# Designing a nanobody against an Amycolatopsis xylanica anti-anti-sigma factor

Target, the anti-anti-sigma factor or one domain of it: MDFTMTKTEQAGIEVLTVIGDIDALSVTEFAEIVSAAVESTCDRPVKAFVLDMNSVSFCSVGGLDVLLTAQRKARSAGVHMAVTAGTPVMDRVLTLADPARTVAAYSDREHAVRQCALTTSMV

Starting nanobody: EVQLVESGGGLVQAGDSLRLSCTASGRTSSIFNTAWFRQAPGKEREFVSVINWLTRRTDYADSVRGRFSISADSAKNTVYLQMNSLKPEDTAVYYCAVNQEYRYGGSSREENYDHWGQGTQVTVSS

Co-folded model of the target and the binder:
């Protein structure tokens, strides 16, 4: 099923939770939302957010390209984007397409939030 | 949790303009979309317009495209619907609604909206 998304906050860090499938039909909309999340975070005092993908059931190659593109955008904007990738779906995708580990990936939401908090704690 | 207050409705003549406001309070940080729907007497509620707070994308029902304009003021947690060139067919109760769960492809579907205002009457006389 195509994806849904919610926004929550944990320990002062915004968490975008993605549930479902990122496929050829939905990938463009997913890209727009993630890109806008980077831009929105860039304008906030806490310059980090978590993209929680541990409820993603399927992620196409196009969906991974969205993550790589968003990571480059976040880096250039001074935003720390932490991704959860503790499921076999996400682990396989990132292992194949991001061997240099340019995406900051963690096994669970708690680790991703902790890293974001450490990155921004000097404010 | 989230409360919505509409204002700006009234009685006007065909060709006039009105501006509706929808102000959100409470737990507003989780809102993805704010939309306007309307319901004329004896008809089903229909989609009018939507704005996404994160992406700022807007969309409109075909019946109002080019005449209505939706905008948002994040400092006031307020969404506006500017309604120009009003027609008697635009007579309805106008509702604002928000969703806190984004669903792919579902921004115009009323069942995807979690919180609703009480509505404001717009009456356009001929």
């Amino acid at each position: 099923m195509d994806f849904t998304m919610t926004k929550t906050e944990q320990a002062g860090i915004e968490v975008l939770t993605v549930i479902g499938d990122i496929d050829a039909l939905s990938v463009t909309e997913f890209a727009e939302i993630v890109s806008a999340a980077v831009e929105s975070t860039c304008d906030r005092p806490v310059k980090a957010f978590v993209l929680d993908m541990n409820s993603v059931s399927f992620c196409s190659v196009g969906g991974l390209d969205v993550l790589l593109t968003a990571q480059r955008k976040a880096r250039s904007a001074g935003v720390h984007m932490a991704v959860t990738a503790g499921t076999p779906v996400m682990d396989r995708v990132l292992t194949l397409a991001d061997p240099a580990r340019t995406v900051a990936a963690y096994s669970d939401r708690e680790h991703a939030v902790r890293q974001c908090a450490l990155t921004t704690s000097m404010v | 949790e989230v409360q919505l207050v509409e204002s700006g409705g009234g009685l006007v003549q065909a060709g006039d303009s009105l501006r509706l406001s929808c102000t959100a309070s409470g737990r507003t940080s989780s809102i993805f979309n704010t939309a306007w729907f309307r319901q004329a007497p004896g008809k089903e509620r229909e989609f009018v317009s939507v704005i996404n707070w994160l992406t700022r994308r807007t969309d409109y029902a075909d019946s109002v495209r080019g005449r209505f304009s939706i905008s948002a003021d994040s400092a006031k947690n307020t969404v506006y619907l500017q309604m120009n060139s009003l027609k008697p067919e635009d007579t309805a109760v106008y509702y604002c609604a928000v969703n806190q769960e984004y669903r792919y492809g579902g921004s115009s579907r009323e069942e995807n909206y979690d919180h609703w205002g009480q509505g404001t009457q717009v009456t356009v006389s001929s």

The site combines the target's N-terminal strand, including Thr4 to Lys7, with a helical face running from Ser26 to Ser40. Nearby are Phe3 and Leu25 in loops and Leu16 in a strand. Numbering is sequential along each chain and follows no antibody scheme.

Nothing here has been assayed: all structures and effects on binding are computed. Each trial is compared with the parent sequence, the best design up to that point.

## Arginine 57 to tyrosine, glutamate 101 to arginine, tyrosine 102 to isoleucine

This triple variant is predicted to lose much of its affinity. In the parent, binder Arg57 in CDR2 forms a salt bridge with target Glu32. In CDR3, Glu101 hydrogen-bonds to target Thr4, while Tyr102 packs between strand and helix and hydrogen-bonds to target Glu29. The variant has no reliable placement, and the replacements cannot be judged separately.

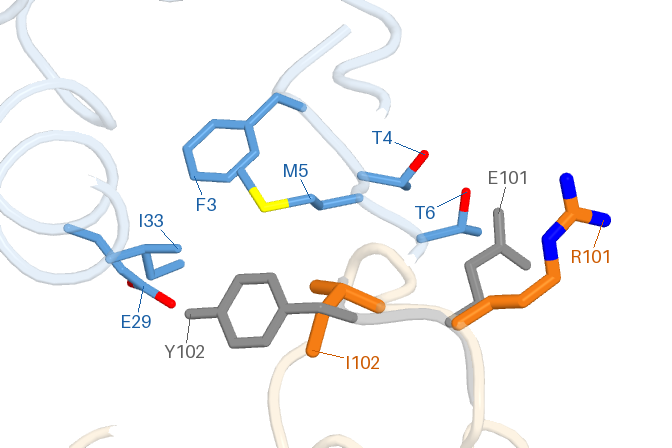
Tyrosine 102 to isoleucine and glutamate 101 to arginine, overlaid on the parent's pose near target Thr4, Met5 and Glu29, with old side chains gray, new ones orange and target residues blue. Throughout, dashed lines are the polar contacts of just the one model drawn; the text goes by what most predictions agree on, which may be fewer bonds.

## Tyrosine 104 to histidine

Set against the parent sequence, the histidine variant is a weaker binder in the model. Tyr104 in CDR3 lies against target Asp2, Leu25, Ser26 and Glu29 and hydrogen-bonds to the backbones of Phe3 and Leu25. Histidine gains a hydrogen bond to Glu29 but otherwise keeps only Asp2 and Glu29 as neighbours. The smaller, polar ring may suit this partly hydrophobic patch poorly.

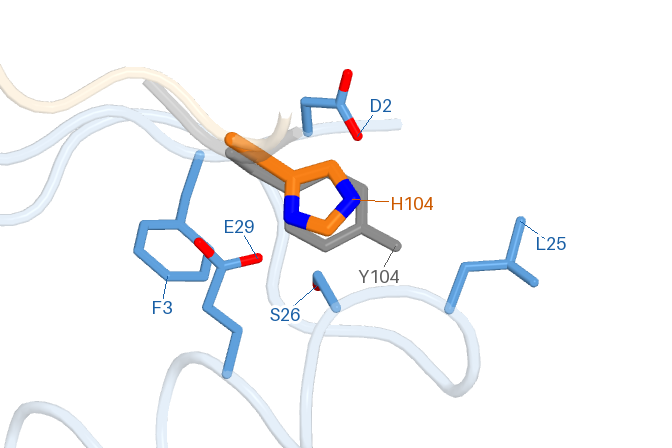
Tyrosine 104 to histidine, with target Phe3, Leu25 and Glu29.

## Leucine 54 to phenylalanine, glutamine 100 to asparagine, tyrosine 104 to leucine

With these replacements, the nanobody is expected to bind far more loosely. They enlarge Leu54 in CDR2, which rests on target Ala36 and Ala37, shorten Gln100 at the interface edge, and remove the ring at 104. No convincing complex emerges to show which matters.

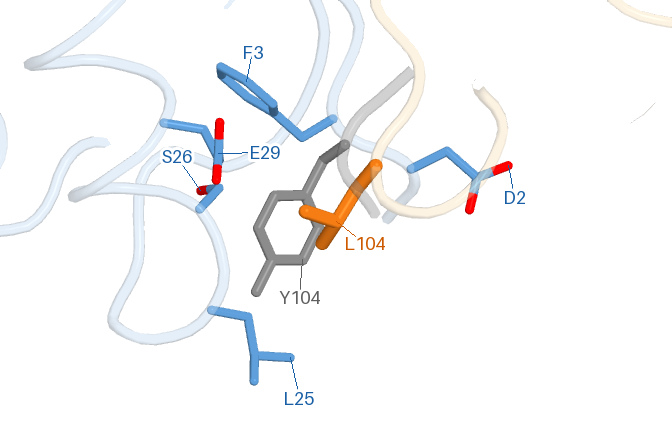
Tyrosine 104 to leucine, with target Phe3, Leu25 and Ser26.

## Serine 29 to asparagine, glutamine 100 to valine, tyrosine 104 to isoleucine

This combination is probably a better binder, by the prediction, and becomes the parent sequence. Asn29 in CDR1 keeps serine's backbone hydrogen bond to target Lys7. Val100, like glutamine, only grazes target Met5 and Thr6. Ile104 gives up tyrosine's hydrogen bonds and packs against target Phe3, Ser26 and Glu29. Nonpolar contact with Phe3 could help, but the gain belongs to the set.

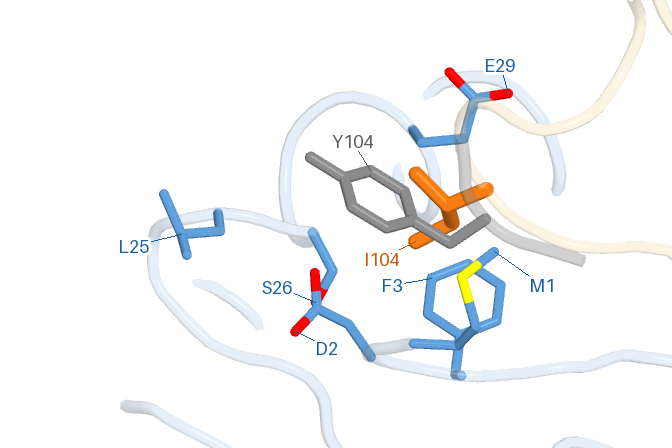
Tyrosine 104 to isoleucine, with target Phe3, Ser26 and Glu29.

## Arginine 57 to asparagine, tyrosine 102 to tryptophan

The double variant is predicted to suffer a large drop in affinity. Asn57 has only a hydrogen bond to target Glu32 where arginine has a salt bridge. Trp102 keeps the backbone pairing with target Met5 and packs on Met5, Glu29 and Ile33, but loses Phe3 and the hydrogen bond to Glu29. Either replacement, or both, could be responsible.

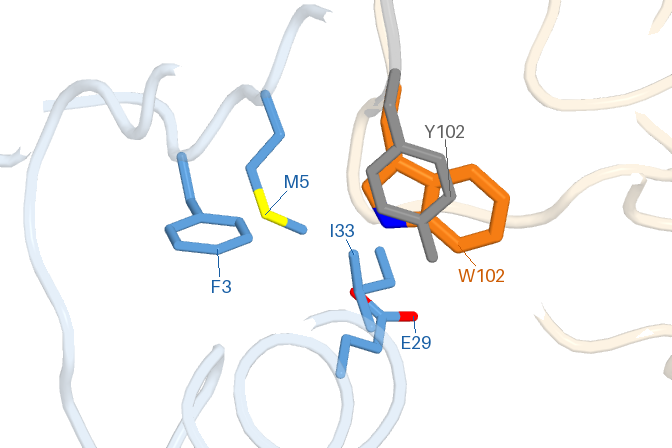
Tyrosine 102 to tryptophan, with target Phe3, Met5, Glu29 and Ile33.

## Phenylalanine 32 to lysine, leucine 54 to glycine, arginine 103 to lysine

Compared with the parent sequence, this variant is a far weaker binder in the model. Phe32 in CDR1 covers target Met5, Thr6 and Lys7, Leu54 rests on target Ala36, and Arg103 makes little contact. The variant finds no dependable pose. Losing two hydrophobic side chains is a plausible cause, though neither is isolated here.

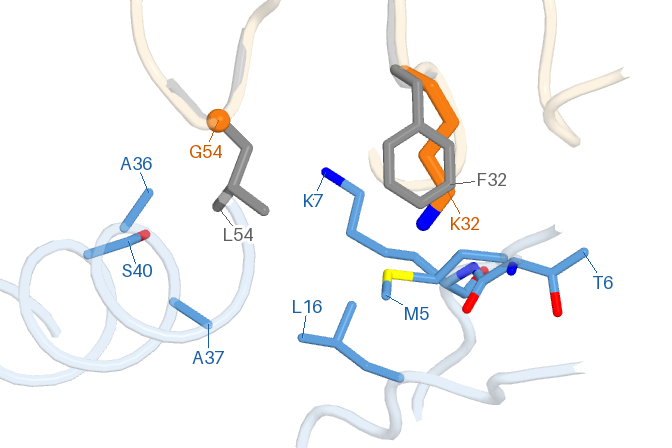
Phenylalanine 32 to lysine and leucine 54 to glycine, overlaid on the parent's pose near target Met5, Lys7 and Ala36.

## Arginine 57 to serine

With serine at 57, the nanobody is expected to bind more loosely. Arginine packs against target Glu32 and pairs with its charge, whereas serine makes no lasting contact. This suggests that a long, positive side chain is useful here.

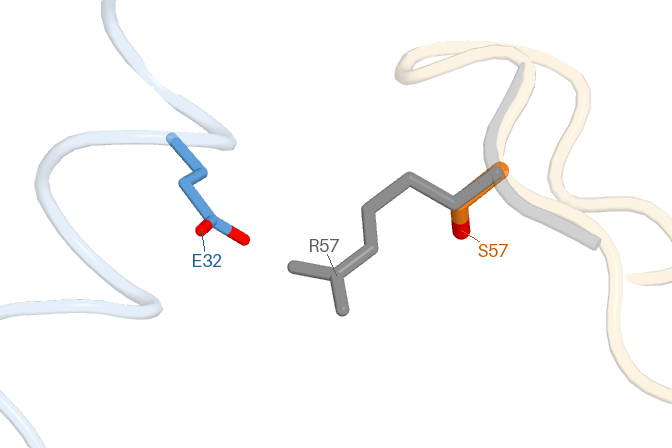
Arginine 57 to serine, with target Glu32.

## Tyrosine 102 to leucine

The prediction marks leucine at 102 as a probable loss. The backbone pairing with target Met5 survives, but the side chain packs only on Ile33, losing Phe3, Met5 and Glu29 along with the hydroxyl's hydrogen bond. Binder Ile104 also leaves target Ser26. Hydrophobicity alone seems insufficient without tyrosine's reach and polar tip.

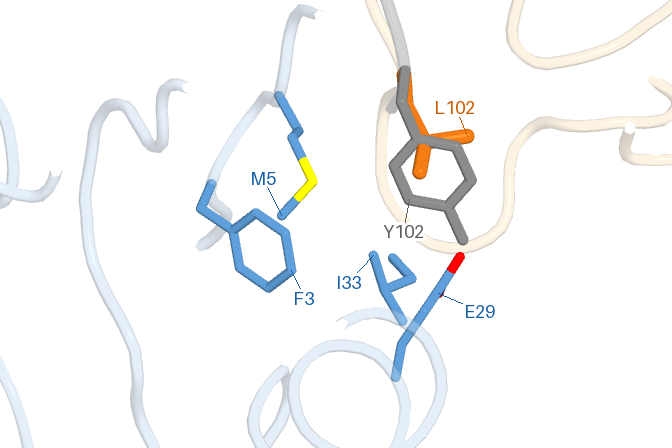
Tyrosine 102 to leucine, with target Met5, Glu29 and Ile33.

## Phenylalanine 32 to isoleucine, glutamate 101 to serine, tyrosine 102 to asparagine

This variant is predicted to lose a great deal of affinity. It removes both aromatic rings lying on target Met5 and shortens binder Glu101, which in this parent packs on target Thr6. The lost rings are likely suspects, but without a credible pose the cause remains open.

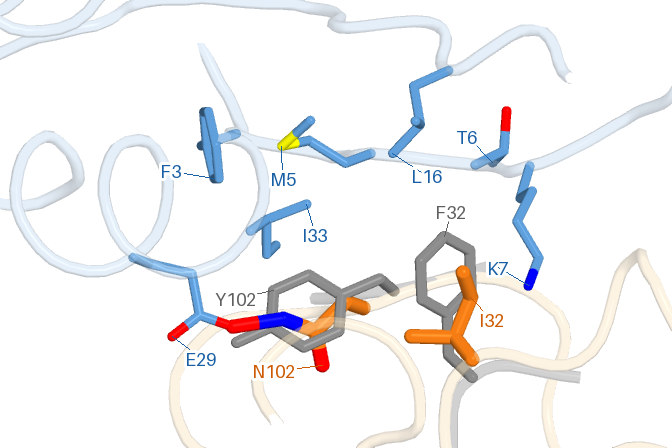
Tyrosine 102 to asparagine and phenylalanine 32 to isoleucine, with target Met5, Lys7, Glu29 and Ile33.

## Arginine 56 to lysine, glutamate 101 to isoleucine

Set against the parent sequence, this pair gives a stronger binder in the model, and both replacements are carried forward. Neither residue at 56, in CDR2, holds a contact with the target. Ile101 packs on target Thr4 in place of glutamate's contact with Thr6. Meanwhile binder Thr55 gains target Ala36, and Tyr102 loses target Phe3. Branched isoleucine favors strand geometry and could suit threonine's methyl group, though a contribution from Lys56 cannot be excluded.

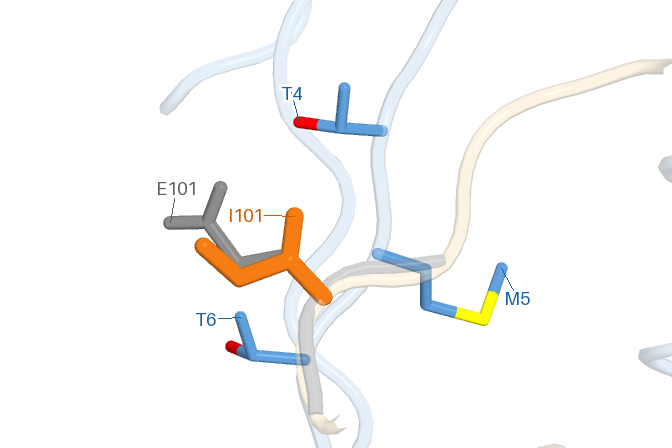
Glutamate 101 to isoleucine, with target Thr4, Met5 and Thr6.

## Isoleucine 104 to leucine

With leucine at 104, the nanobody is expected to bind more tightly, and this becomes the parent sequence. The side chain keeps target Phe3, Ser26 and Glu29 and trades Asp2 for Leu25, while binder Phe32 gains target Ile33. Branching farther from the backbone may fit the hydrophobic patch better. The earlier triple variant containing Leu104 therefore probably suffers from its other replacements or its different background.

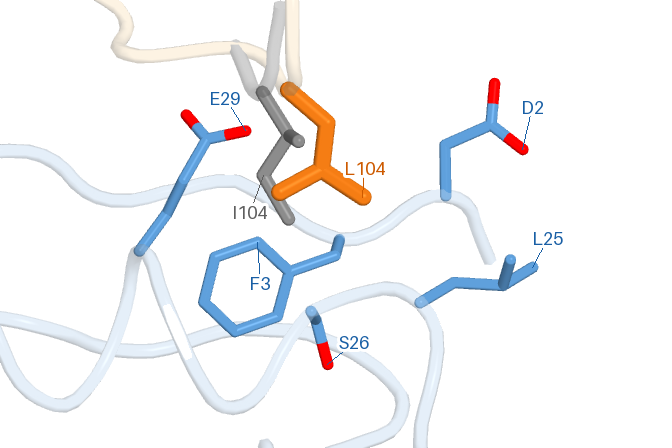
Isoleucine 104 to leucine, with target Asp2, Phe3 and Leu25.

## Serine 30 to glycine

Glycine at 30 is probably neutral for predicted binding, and the parent sequence stays. Ser30 in CDR1 hydrogen-bonds to the backbone of target Lys7, which glycine only brushes. The bond seems to add little, perhaps because water can replace it.

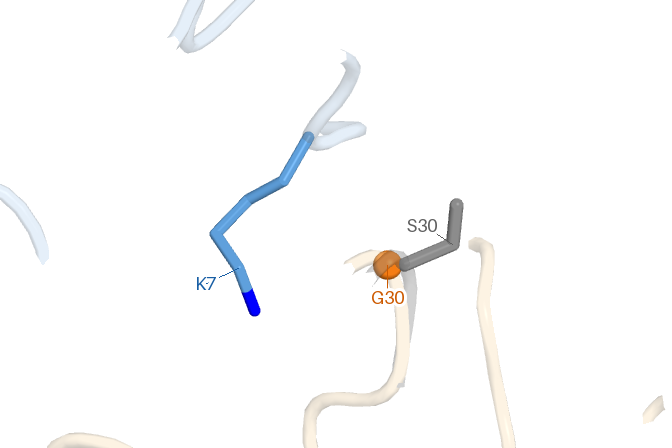
Serine 30 to glycine, with target Lys7.

## Phenylalanine 32 to tyrosine

The tyrosine variant is predicted to lose affinity sharply. Binder Phe32 now nestles among target Met5, Thr6, Lys7, Leu16 and Ile33, and with just an added hydroxyl the complex has no reliable pose. The likely reading is a snug, largely nonpolar pocket that offers the hydroxyl neither room nor a partner.

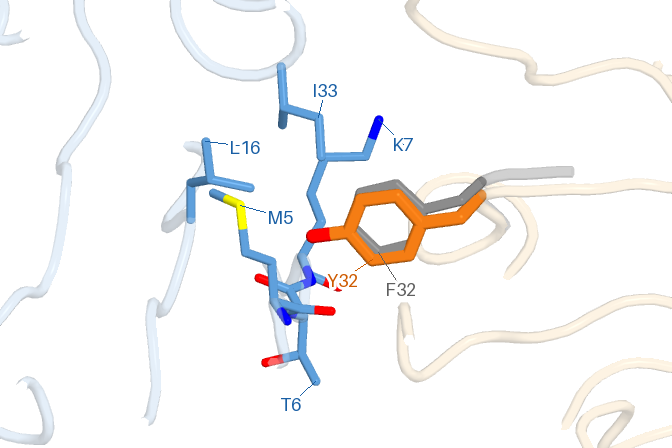
Phenylalanine 32 to tyrosine, with target Met5, Leu16 and Ile33.

## Leucine 54 to phenylalanine

Relative to the parent sequence, the phenylalanine variant is a weaker binder in the model. The ring keeps leucine's contacts with target Ile33, Ala36 and Ala37 and reaches Lys7, to which binder Asn29 also regains a backbone hydrogen bond. However, binder Phe32 loses target Leu16. The extra bulk may ease Phe32 out of its pocket, outweighing the new contacts.

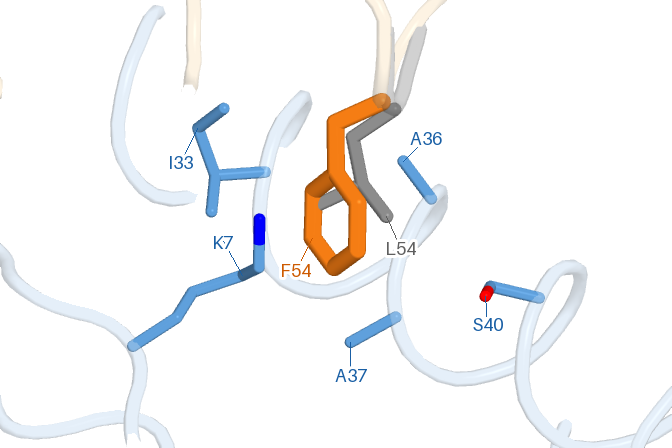
Leucine 54 to phenylalanine, with target Lys7, Ile33, Ala36 and Ala37.

## Isoleucine 101 to aspartate

With aspartate at 101, the nanobody is expected to bind far more loosely. Packing on target Thr4 gives way to glancing contact with Met5 and Thr6. Binder Phe32 loses target Ile33 and Gly105 loses its backbone hydrogen bond to target Glu29, although Arg57 regains packing on Glu32. Earlier parents tolerate glutamate, so charge alone is an unlikely explanation. Aspartate's short reach and poor fit to strand geometry may unsettle CDR3.

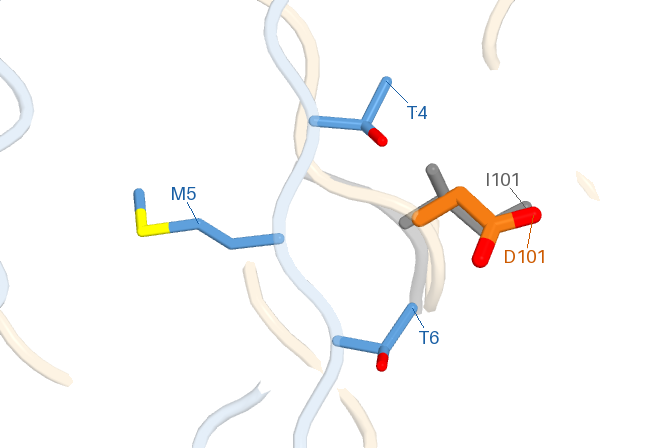
Isoleucine 101 to aspartate, with target Thr4, Met5 and Thr6.

## Glycine 105 to proline

Proline at 105 is probably a worse binder, according to the prediction. Gly105 in CDR3 hydrogen-bonds through its backbone to target Glu29, while proline keeps no stable contact. Proline lacks an amide hydrogen and restricts the backbone, either of which could explain the loss.

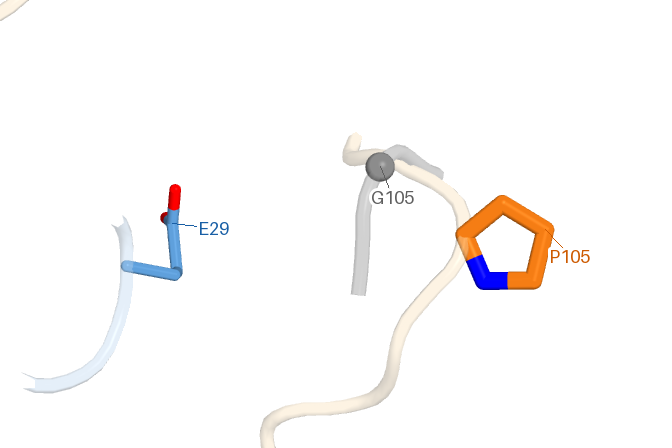
Glycine 105 to proline, with target Glu29.

## The final design

The best design carries Asn29, Lys56, Val100, Ile101 and Leu104. It is predicted to bind far better than the starting nanobody, with a confidently modelled interface.

Final sequence: EVQLVESGGGLVQAGDSLRLSCTASGRTNSIFNTAWFRQAPGKEREFVSVINWLTKRTDYADSVRGRFSISADSAKNTVYLQMNSLKPEDTAVYYCAVNVIYRLGGSSREENYDHWGQGTQVTVSS

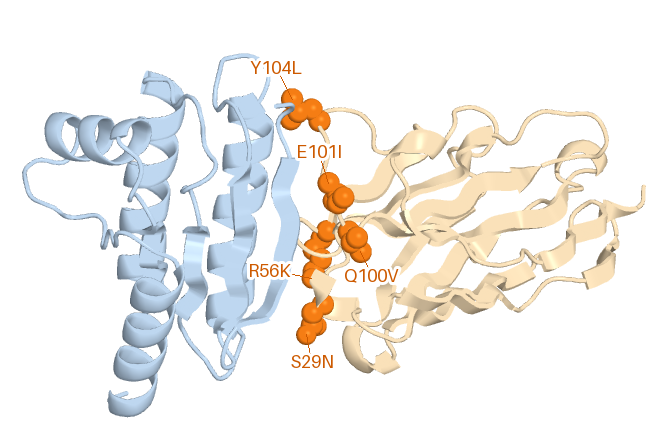
The final complex, with the target pale blue, the binder pale orange and side chains that differ from the start as orange spheres.

## What the target wants from a binder

The predictions favor two aromatic anchors between the target's strand and helix. Binder position 32 calls for phenylalanine, packed against target Met5, Leu16 and Ile33. Position 102 calls for tyrosine, which pairs its backbone with target Met5 and hydrogen-bonds to Glu29.

Around them, the predictions favor aliphatic side chains: leucine at 104 against target Phe3 and Leu25, leucine at 54 against Ile33, Ala36 and Ala37, and isoleucine at 101 against Thr4. Glycine at 105 offers its backbone to target Glu29. Arginine at 57 is preferred over serine, although its salt bridge to Glu32 is not a steady feature of the final model. Position 30 tolerates losing its side chain.

The models argue against a hydroxyl at 32, a bulky ring at 54, aspartate at 101, leucine at 102, histidine at 104 and proline at 105.